Researcher: The site on this target, a UspA domain-containing protein from unclassified Acidobacteriota, mixes greasy side chains with polar and positively charged ones. How does a 91-residue minibinder cover such a surface without burying polar groups unpartnered?

Target: MKVLLAIDDSIFSEAAIRMLVAQNQPGKVTVRVLHVVEPLETPYYPDLTPPYPISLNDIRKKRMNAGRELAARAAETVRAAGYKVESAVRLGHVRTTVVDAAIQWHADLIVVGSHGRKGVKRILLGSVSDYVARHAPCSVQIVRVRKR

Starting binder: MKKKYKIKFDAKKAVIDNKLYFIVRLYIYDDDEDKEVIFILKAKNPKELKSKFEKHFKRFIDQLAKESLNPEELKKQYKIALGLLKEFIKQ

Predicted structure:
Amino acid sequence: MKVLLAIDDSIFSEAAIRMLVAQNQPGKVTVRVLHVVEPLETPYYPDLTPPYPISLNDIRKKRMNAGRELAARAAETVRAAGYKVESAVRLGHVRTTVVDAAIQWHADLIVVGSHGRKGVKRILLGSVSDYVARHAPCSVQIVRVRKR
Amino acid sequence: MKKKYKIKFDAKKAVIDNKLYFIVRLYIYDDDEDKEVIFILKAKNPKELKSKFEKHFKRFIDQLAKESLNPEELKKQYKIALGLLKEFIKQ
């Protein structure tokens, strides 16, 4: 059984990790921990020389490295529960990248938090979890935290 | 800390990209409403839907029961949900 665990640094992703660990069924289950880094949105000023000493490539590398560390920490938590675990970081649009990763890996189950880092608890699902629920090729488990 | 859990069932057929899908939503929540799990099963036919229910959702419920204050009631609710699934796929 192949489980794709899609995460960010939110309390909803933490809840999803804890729920997966609590299931404690490490038998023939392989977990892939996925974090998707979104491309940077930069203002466009066609006639201006950049006044900043930092490059966009340096910022992108730092975000990718932070994403790798986030995925690796989540993978260690899941591995400590006895699962066979892989981690991956991808650059792209979060909701479509999660669905595409599930298709390419032939995932049997996607696990996500109900919201991401920017989510508002008063709505039932964030844009990523709603999209994944509608378009996933497989079963989806959505973990919601109401007052934490 | 262990909690009591409840299961709610919802099922529908939907057309997505001109294809018919069987969709079951299972809502699992505790009495304190601290945490809710929405388990969504999506299948192209009744056989696949039942297989996913018994392979994925049953596994989840069996594990949740180990951490539950109401494991027997939770298993009873699972059987009720399975009955509702069977009625849904007969249509």
């Amino acid at each position: 059984m192949k489980v794709l665990l899609a995460i960010d640094d939110s309390i909803f992703s933490e809840a999803a990790i804890r729920m997966l660990v609590a299931q404690n069924q490490p038998g023939k289950v392989t977990v892939r921990v996925l974090h998707v880094v979104e491309p940077l949105e930069t203002p466009y000023y066609p006639d201006l020389t950049p006044p900043y000493p930092i490059s966009l490539n340096d910022i992108r590398k730092k975000r990718m490295n932070a994403g790798r560390e986030l995925a690796a920490r989540a993978a260690e938590t899941v591995r400590a529960a006895g699962y066979k675990v892989e981690s991956a970081v991808r650059l792209g649009h979060v909701r479509t990248t999660v669905v595409d990763a599930a298709i390419q890996w032939h995932a049997d189950l996607i696990v996500v938090g109900s919201h991401g880092r920017k989510g508002v608890k008063r709505i039932l699902l964030g844009s990523v979890s709603d999209y994944v629920a509608r378009h996933a090729p497989c079963s989806v488990q959505i973990v919601r935290v109401r007052k934490r | 800390m262990k909690k009591k859990y409840k299961i709610k069932f919802d099922a529908k057929k939907a057309v997505i990209d001109n294809k018919l899908y069987f969709i079951v939503r299972l809502y699992i929540y505790d009495d304190d409403e601290d945490k809710e799990v929405i388990f969504i099963l999506k299948a192209k036919n009744p056989k696949e839907l039942k297989s996913k229910f018994e392979k994925h959702f049953k596994r989840f419920i069996d594990q949740l029961a180990k951490e539950s204050l109401n494991p027997e009631e939770l298993k009873k609710q699972y059987k009720i949900a399975l009955g509702l699934l069977k009625e849904f796929i007969k249509q």

Modeller: Take the replacements in turn, comparing each design with the best so far, the working design. Every structure and effect on binding here is computed from a model of the interface, not measured. The starting binder has no reliably predicted placement on the target.

Researcher: Is L41I, in the binder's third strand, predicted to weaken or strengthen its grip?

Modeller: Neither, the predicted grip is essentially unchanged. Isoleucine is just as greasy but branches nearer the backbone. Neither version docks convincingly, and the starting sequence remains the working design.

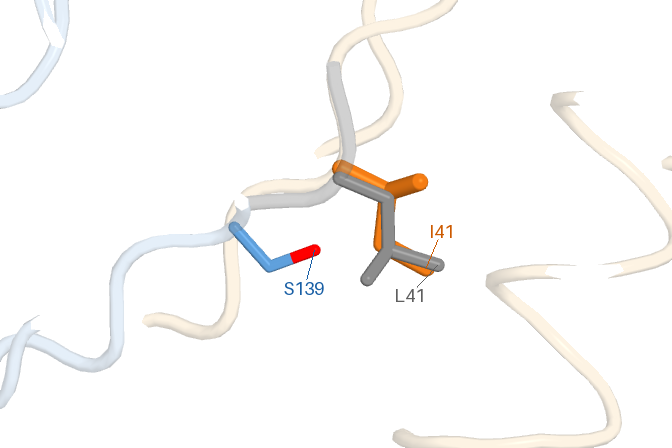
Binder replacement L41I near target S139, with the old side chain gray, the new one orange and target residues blue. Here and below, any dashes link polar atoms that lie close in one sampled model; the text counts only contacts that most of the models share.

Researcher: Does the design with F39Y in that strand, plus H56V and F60L in the first helix, retain less predicted affinity?

Modeller: Yes, less, so it is dropped. It adds a hydroxyl to the strand and swaps two helix rings for aliphatic groups, but without a dependable placement there are no contacts to explain the loss.

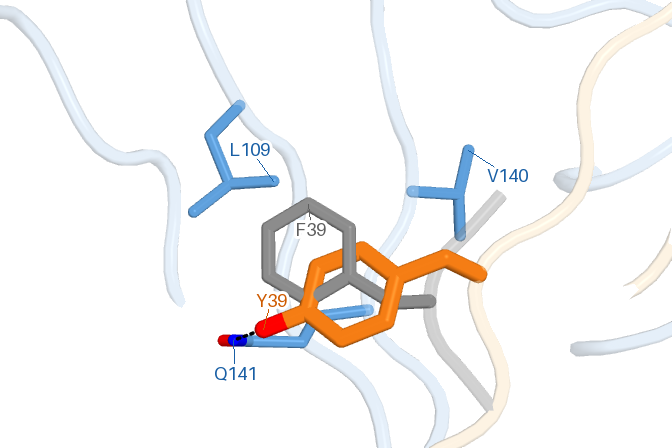
Binder replacement F39Y near target L109, V140 and Q141.

Researcher: With L41Y in the strand and R59I in the helix, does modelled binding match, exceed or fall short of the working design's?

Modeller: It falls short in the model. The strand gains a bulky ring and the helix loses a long, charged hydrogen-bond donor. Docking stays uncertain, so I can't separate their effects.

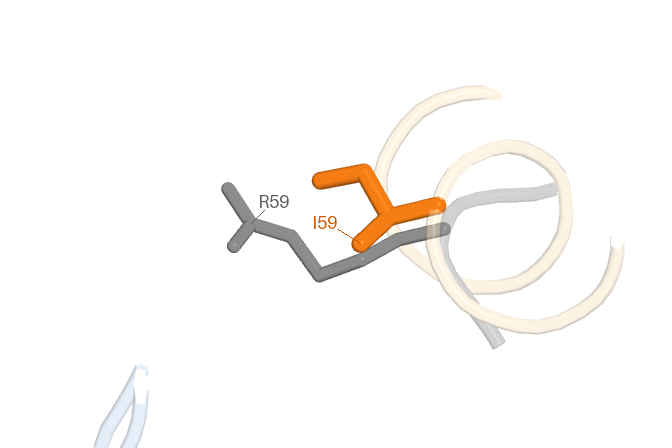
Binder replacement R59I, with the old binder overlaid on the new pose and no target residue close enough to draw.

Researcher: What does E67Y, further along that helix, do to the predicted grip?

Modeller: It weakens it and is set aside. An acid gives way to an aromatic ring, but neither has partners I can trust.

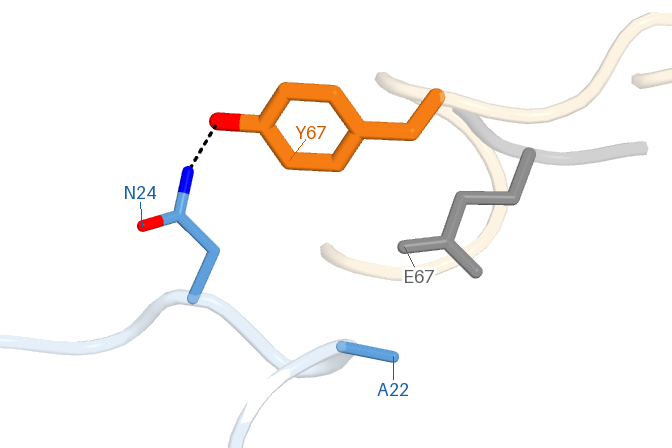
Binder replacement E67Y near target A22 and N24.

Researcher: Is less affinity expected with E67F?

Modeller: Yes, less is expected. Phenylalanine lacks tyrosine's hydroxyl, so that group alone seems an unlikely cause of the previous loss. The binder's position is still unresolved.

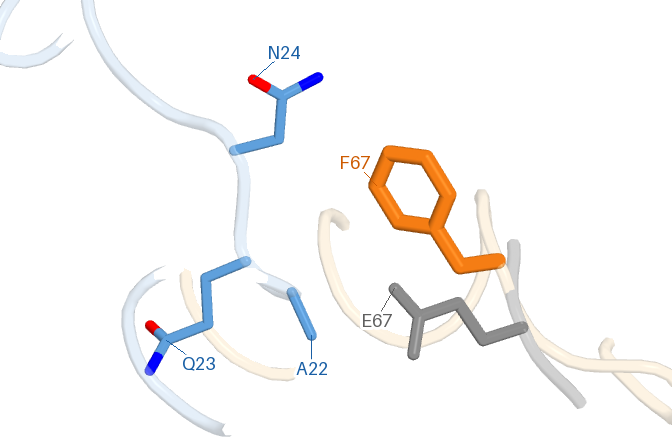
Binder replacement E67F near target A22, Q23 and N24.

Researcher: How does D34R, in the loop before the third strand, compare in computed binding?

Modeller: It falls short. Turning an acid into a base could be unhelpful at a site with positive charges of its own, though no reliable docking supports that inference.

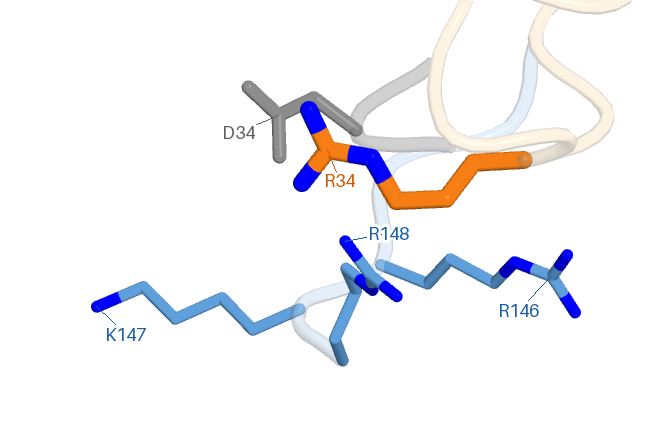
Binder replacement D34R near target R146, K147 and R148, with the old binder overlaid on the new pose.

Researcher: Do E36R and F39E, both in the third strand, loosen or tighten the modelled grip?

Modeller: They loosen it in the model. One reverses a charge and the other puts an acid in place of a hydrophobic ring. The complex remains too uncertain to say which matters, and we still have the starting sequence.

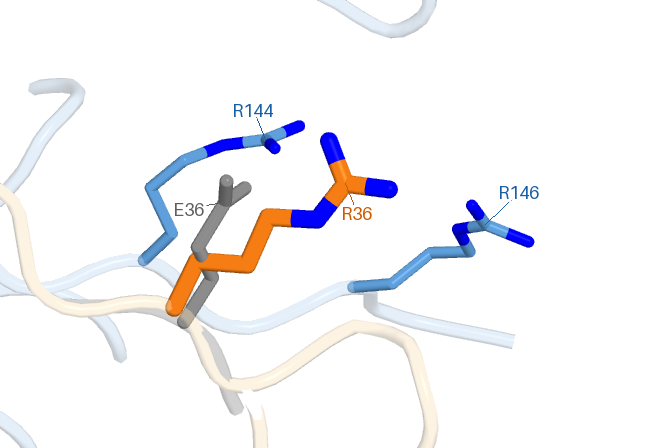
Binder replacement E36R near target R144 and R146.

Researcher: Does the design with K35V and E36F, where the loop enters that strand, retain less predicted affinity?

Modeller: No, it holds more and becomes the working design, now with a credible placement. Binder V35 rests against target L124 and R144 and hydrogen-bonds to R144 through its backbone. Binder F36 packs against target M19 and pairs backbone to backbone with R144.

Further along, binder I40 pairs with target V140, so the binder's strand lies alongside the target's as in a shared sheet. Valine and phenylalanine both suit strands and offer nonpolar surface, which plausibly encourages this arrangement. They arrive together, so neither gets sole credit.

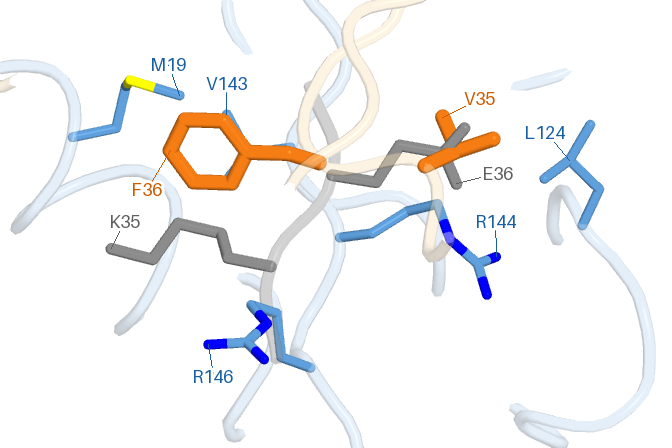
Binder replacements E36F and K35V near target M19, L124, V143, R144 and R146.

Researcher: With K3P near the binder's N-terminus and F88R in its second helix, is predicted binding retained, exceeded or reduced?

Modeller: It is roughly retained, and neither is adopted. Binder K3 lies against target R146, placing like charges together, whereas proline makes no lasting contact. Relieved repulsion may offset lost packing. Binder position 88 stays off the interface either way.

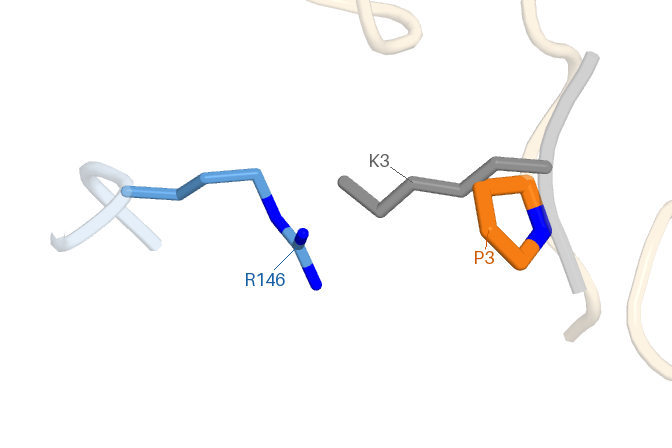
Binder replacement K3P near target R146.

Researcher: Are I40M in the strand, with R59L and F60N in the first helix, expected to weaken or strengthen the grip?

Modeller: Weaken it, and the predicted placement becomes unreliable. In the working design, binder I40 packs against target A133 besides pairing with V140, binder R59 leans on target Q25, and binder F60 covers target M19 and Q23. Flexible methionine may support the strand less well than isoleucine, but all three contact points change at once.

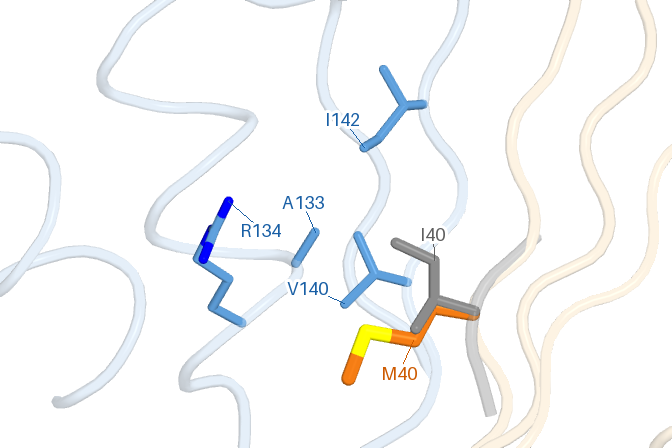
Binder replacement I40M near target A133, R134, V140 and I142.

Researcher: Does F39R alone leave less predicted affinity?

Modeller: Yes, less, and the docking is no longer dependable. Binder F39 lies against target Q141, in the middle of the paired strand. Arginine probably brings a charge that is hard to accommodate there.

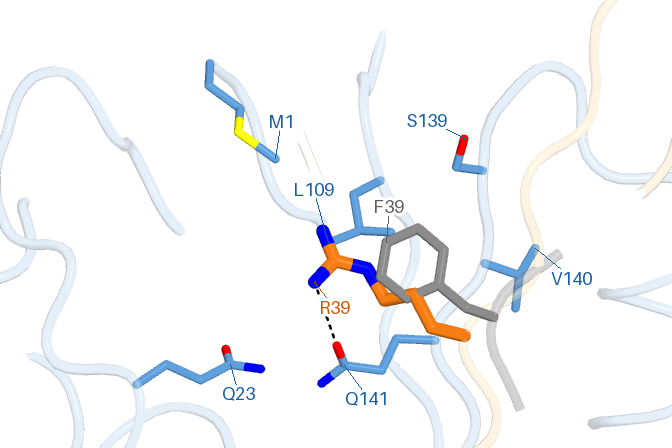
Binder replacement F39R near target M1, Q23, L109, S139, V140 and Q141.

Researcher: Where does D32E in the loop, with R59L and F60M in the helix, stand in modelled binding?

Modeller: Short of the working design, with no trustworthy placement. Binder D32 has no steady partner, while R59 and F60 touch target Q25, M19 and Q23. That makes the helix replacements the likelier cause, without singling out either.

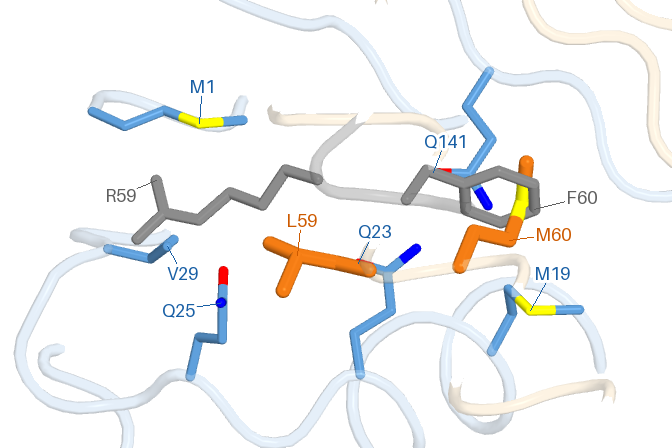
Binder replacements F60M and R59L near target M1, M19, Q23, Q25, V29 and Q141.

Researcher: Does K76E, in the second helix, weaken or strengthen the computed grip?

Modeller: Neither, it is about the same, and K76 stays. Neither lysine nor glutamate engages the target from there. A salt bridge appears elsewhere, between binder D34 and target R144, without a clear predicted benefit.

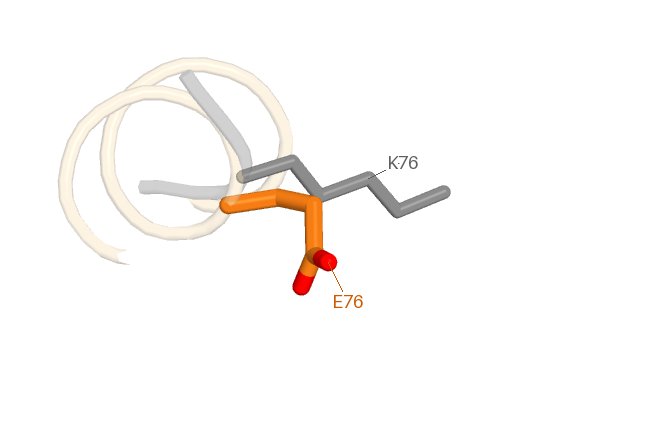
Binder replacement K76E, with no target residue close enough to draw.

Researcher: Is less affinity predicted for F22Y in the second strand, together with F39L and F60T?

Modeller: No, more, and all three enter the working design. Binder position 22 stays clear of the target, and L39 keeps the packing against target Q141. Binder T60 gives up the ring's contact with target M19 and Q23 for a hydrogen bond to Q23.

The helix also gains contacts: binder K55 with target M1, H56 with target L109, and Q63 with target A22. Smaller side chains at 39 and 60 may let it settle closer, although no replacement is isolated.

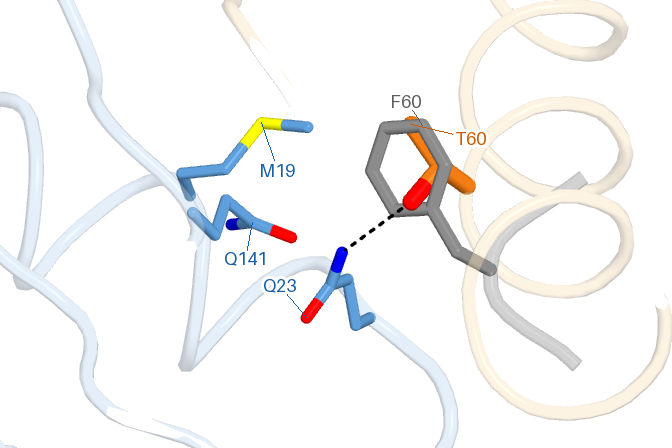
Binder replacement F60T near target M19, Q23 and Q141.

Researcher: With K8S in the first strand and L41I and K42N in the third, does predicted binding hold, rise or fall?

Modeller: It falls a long way, and the placement loses its certainty. Binder K8 has no steady target contact and L41 only grazes target S139, but binder K42 hydrogen-bonds to the backbone of target A136. Asparagine may be too short to do that. This is my leading suspicion, though the other two could contribute.

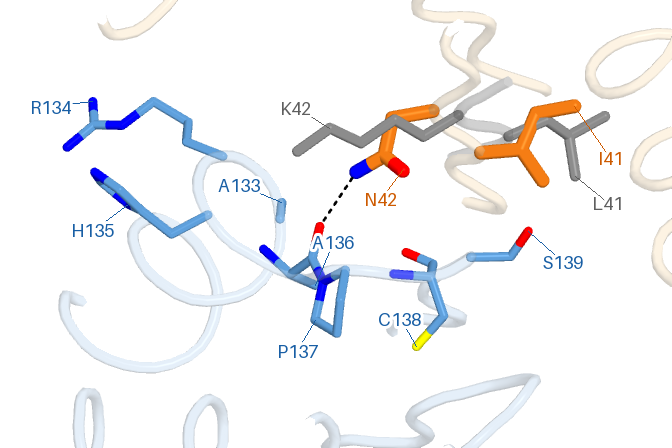
Binder replacements K42N and L41I near target A133, R134, H135, A136, P137, C138 and S139.

Researcher: What do Y5E, in the N-terminal loop, and A14Q, in the first strand, do to the modelled grip?

Modeller: They strengthen it, and both are carried forward. Binder Y5 has no stable partner, whereas E5 forms a salt bridge with target R146. Binder position 14 contacts the target in neither form. The charge pairing is the natural explanation, though it isn't tested alone.

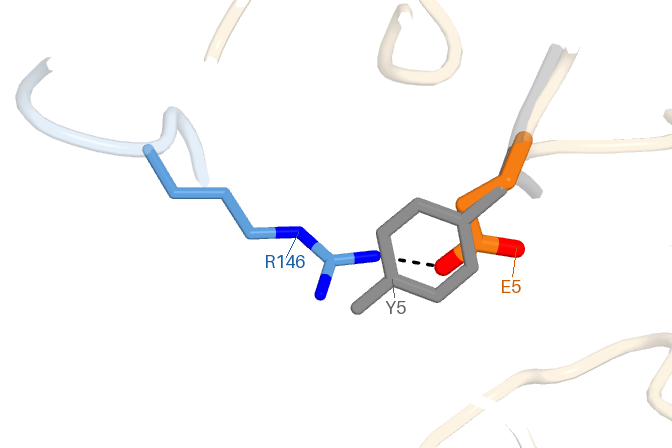
Binder replacement Y5E near target R146.

Researcher: Does the design with F36E and L41I retain less predicted affinity?

Modeller: Yes, far less, so it is discarded. Binder E36 keeps F36's backbone pairing with target R144 and its packing against R146, and even adds a salt bridge to R146. Binder I41 brushes target S139 just as leucine does.

The losses are elsewhere: binder D34's salt bridge with target K147, V35's packing against target R144, and H56's against target L109. The ring at 36 may steady the neighbouring loop, though L41I could share responsibility. A new salt bridge does not guarantee a better interface.

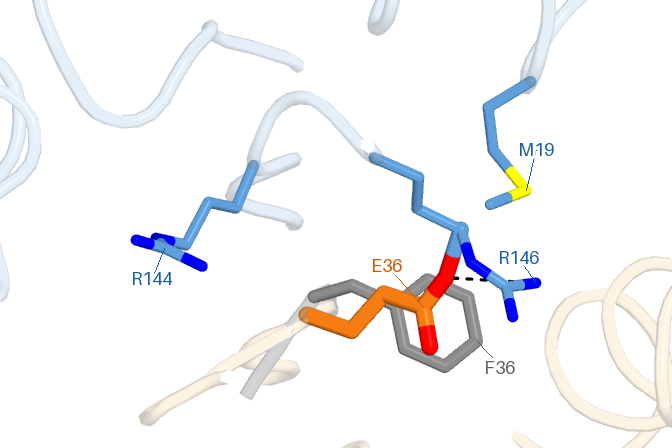
Binder replacement F36E near target M19, R144 and R146.

Researcher: On the present working design, does E67Y match, exceed or fall short of the computed binding?

Modeller: It exceeds it in the model and is kept. Binder E67 just grazes target A22, and Y67 only brushes target R18, M19 and R146, so its own contacts explain little. Meanwhile binder R59 leaves target Q25 to pack against M1 and hydrogen-bond with Q23 and Y83, while binder H56 loses target L109.

I infer a small repositioning of the helix. The same replacement is predicted to hurt the starting binder, so its value depends on the surrounding sequence.

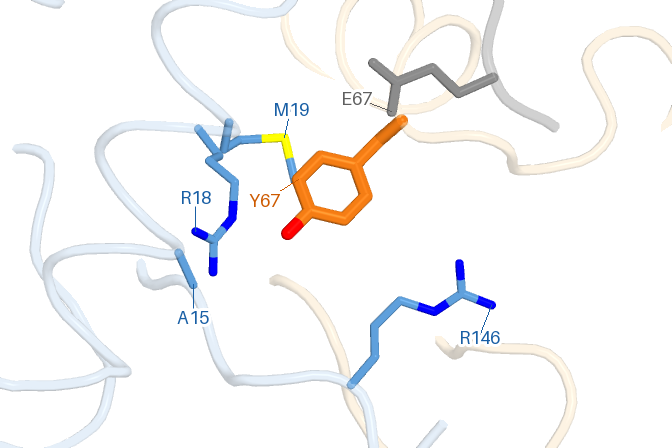
Binder replacement E67Y near target A15, R18, M19 and R146, with the old binder overlaid on the new pose.

Researcher: Are K50L and R59N, both in the first helix, predicted to weaken or strengthen the grip?

Modeller: Weaken it sharply. Binder position 50 stays away from the target, but N59 merely rests against target Q25, losing arginine's contacts with M1, Q23 and Y83. Binder T60 also loses its hydrogen bond to target Q141, and binder Q63 loses target M19.

New contacts from binder K3 to target R146 and K147, and from Q63 to target Q23, don't compensate. Arginine's reach probably helps hold the helix in place, though K50L is not ruled out.

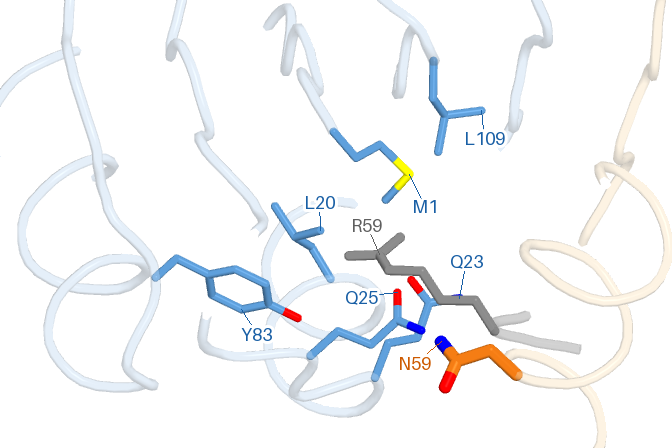
Binder replacement R59N near target M1, L20, Q23, Q25, Y83 and L109.

Researcher: Which design comes out best overall?

Modeller: The one carrying Y5E, A14Q, F22Y, K35V, E36F, F39L, F60T and E67Y. It is predicted to bind far better than the start, with a confidently modelled interface.

Final binder: MKKKEKIKFDAKKQVIDNKLYYIVRLYIYDDDEDVFVILILKAKNPKELKSKFEKHFKRTIDQLAKYSLNPEELKKQYKIALGLLKEFIKQ

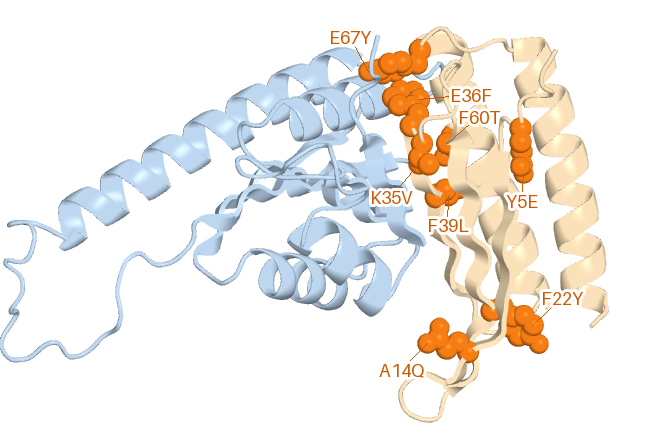
The whole final complex, with the target pale blue, the binder pale orange and side chains that differ from the start as orange spheres.

Researcher: So what does this target want from a binder?

Modeller: The predictions favor a strand paired with its own, through backbone hydrogen bonds from binder F36, I38 and I40 to target R144, I142 and V140. The side chains there are best nonpolar: binder V35 and I38 meet target L124, I38 also meets L125, L39 meets Q141, and I40 meets A133.

Charges suit the ends. Binder D34 pairs with target R144 and K147, and the long K42 reaches the backbone of target A136. An acid at binder position 5 may help too, although its bridge to target R146 is not among the final design's steady contacts.

On the helix, the predictions favor hydrogen-bonding side chains: a long R59 for target Q23 and Y83, a small T60 and an amide at Q63 for target Q141, and K66 for target N24. Binder L64 covers target M19, and Y67 helps only once the rest is in place.

They disfavor arginine at binder position 39 and, less certainly because other replacements come along, charge at 36, methionine at 40 and shorter side chains at 42 or 59.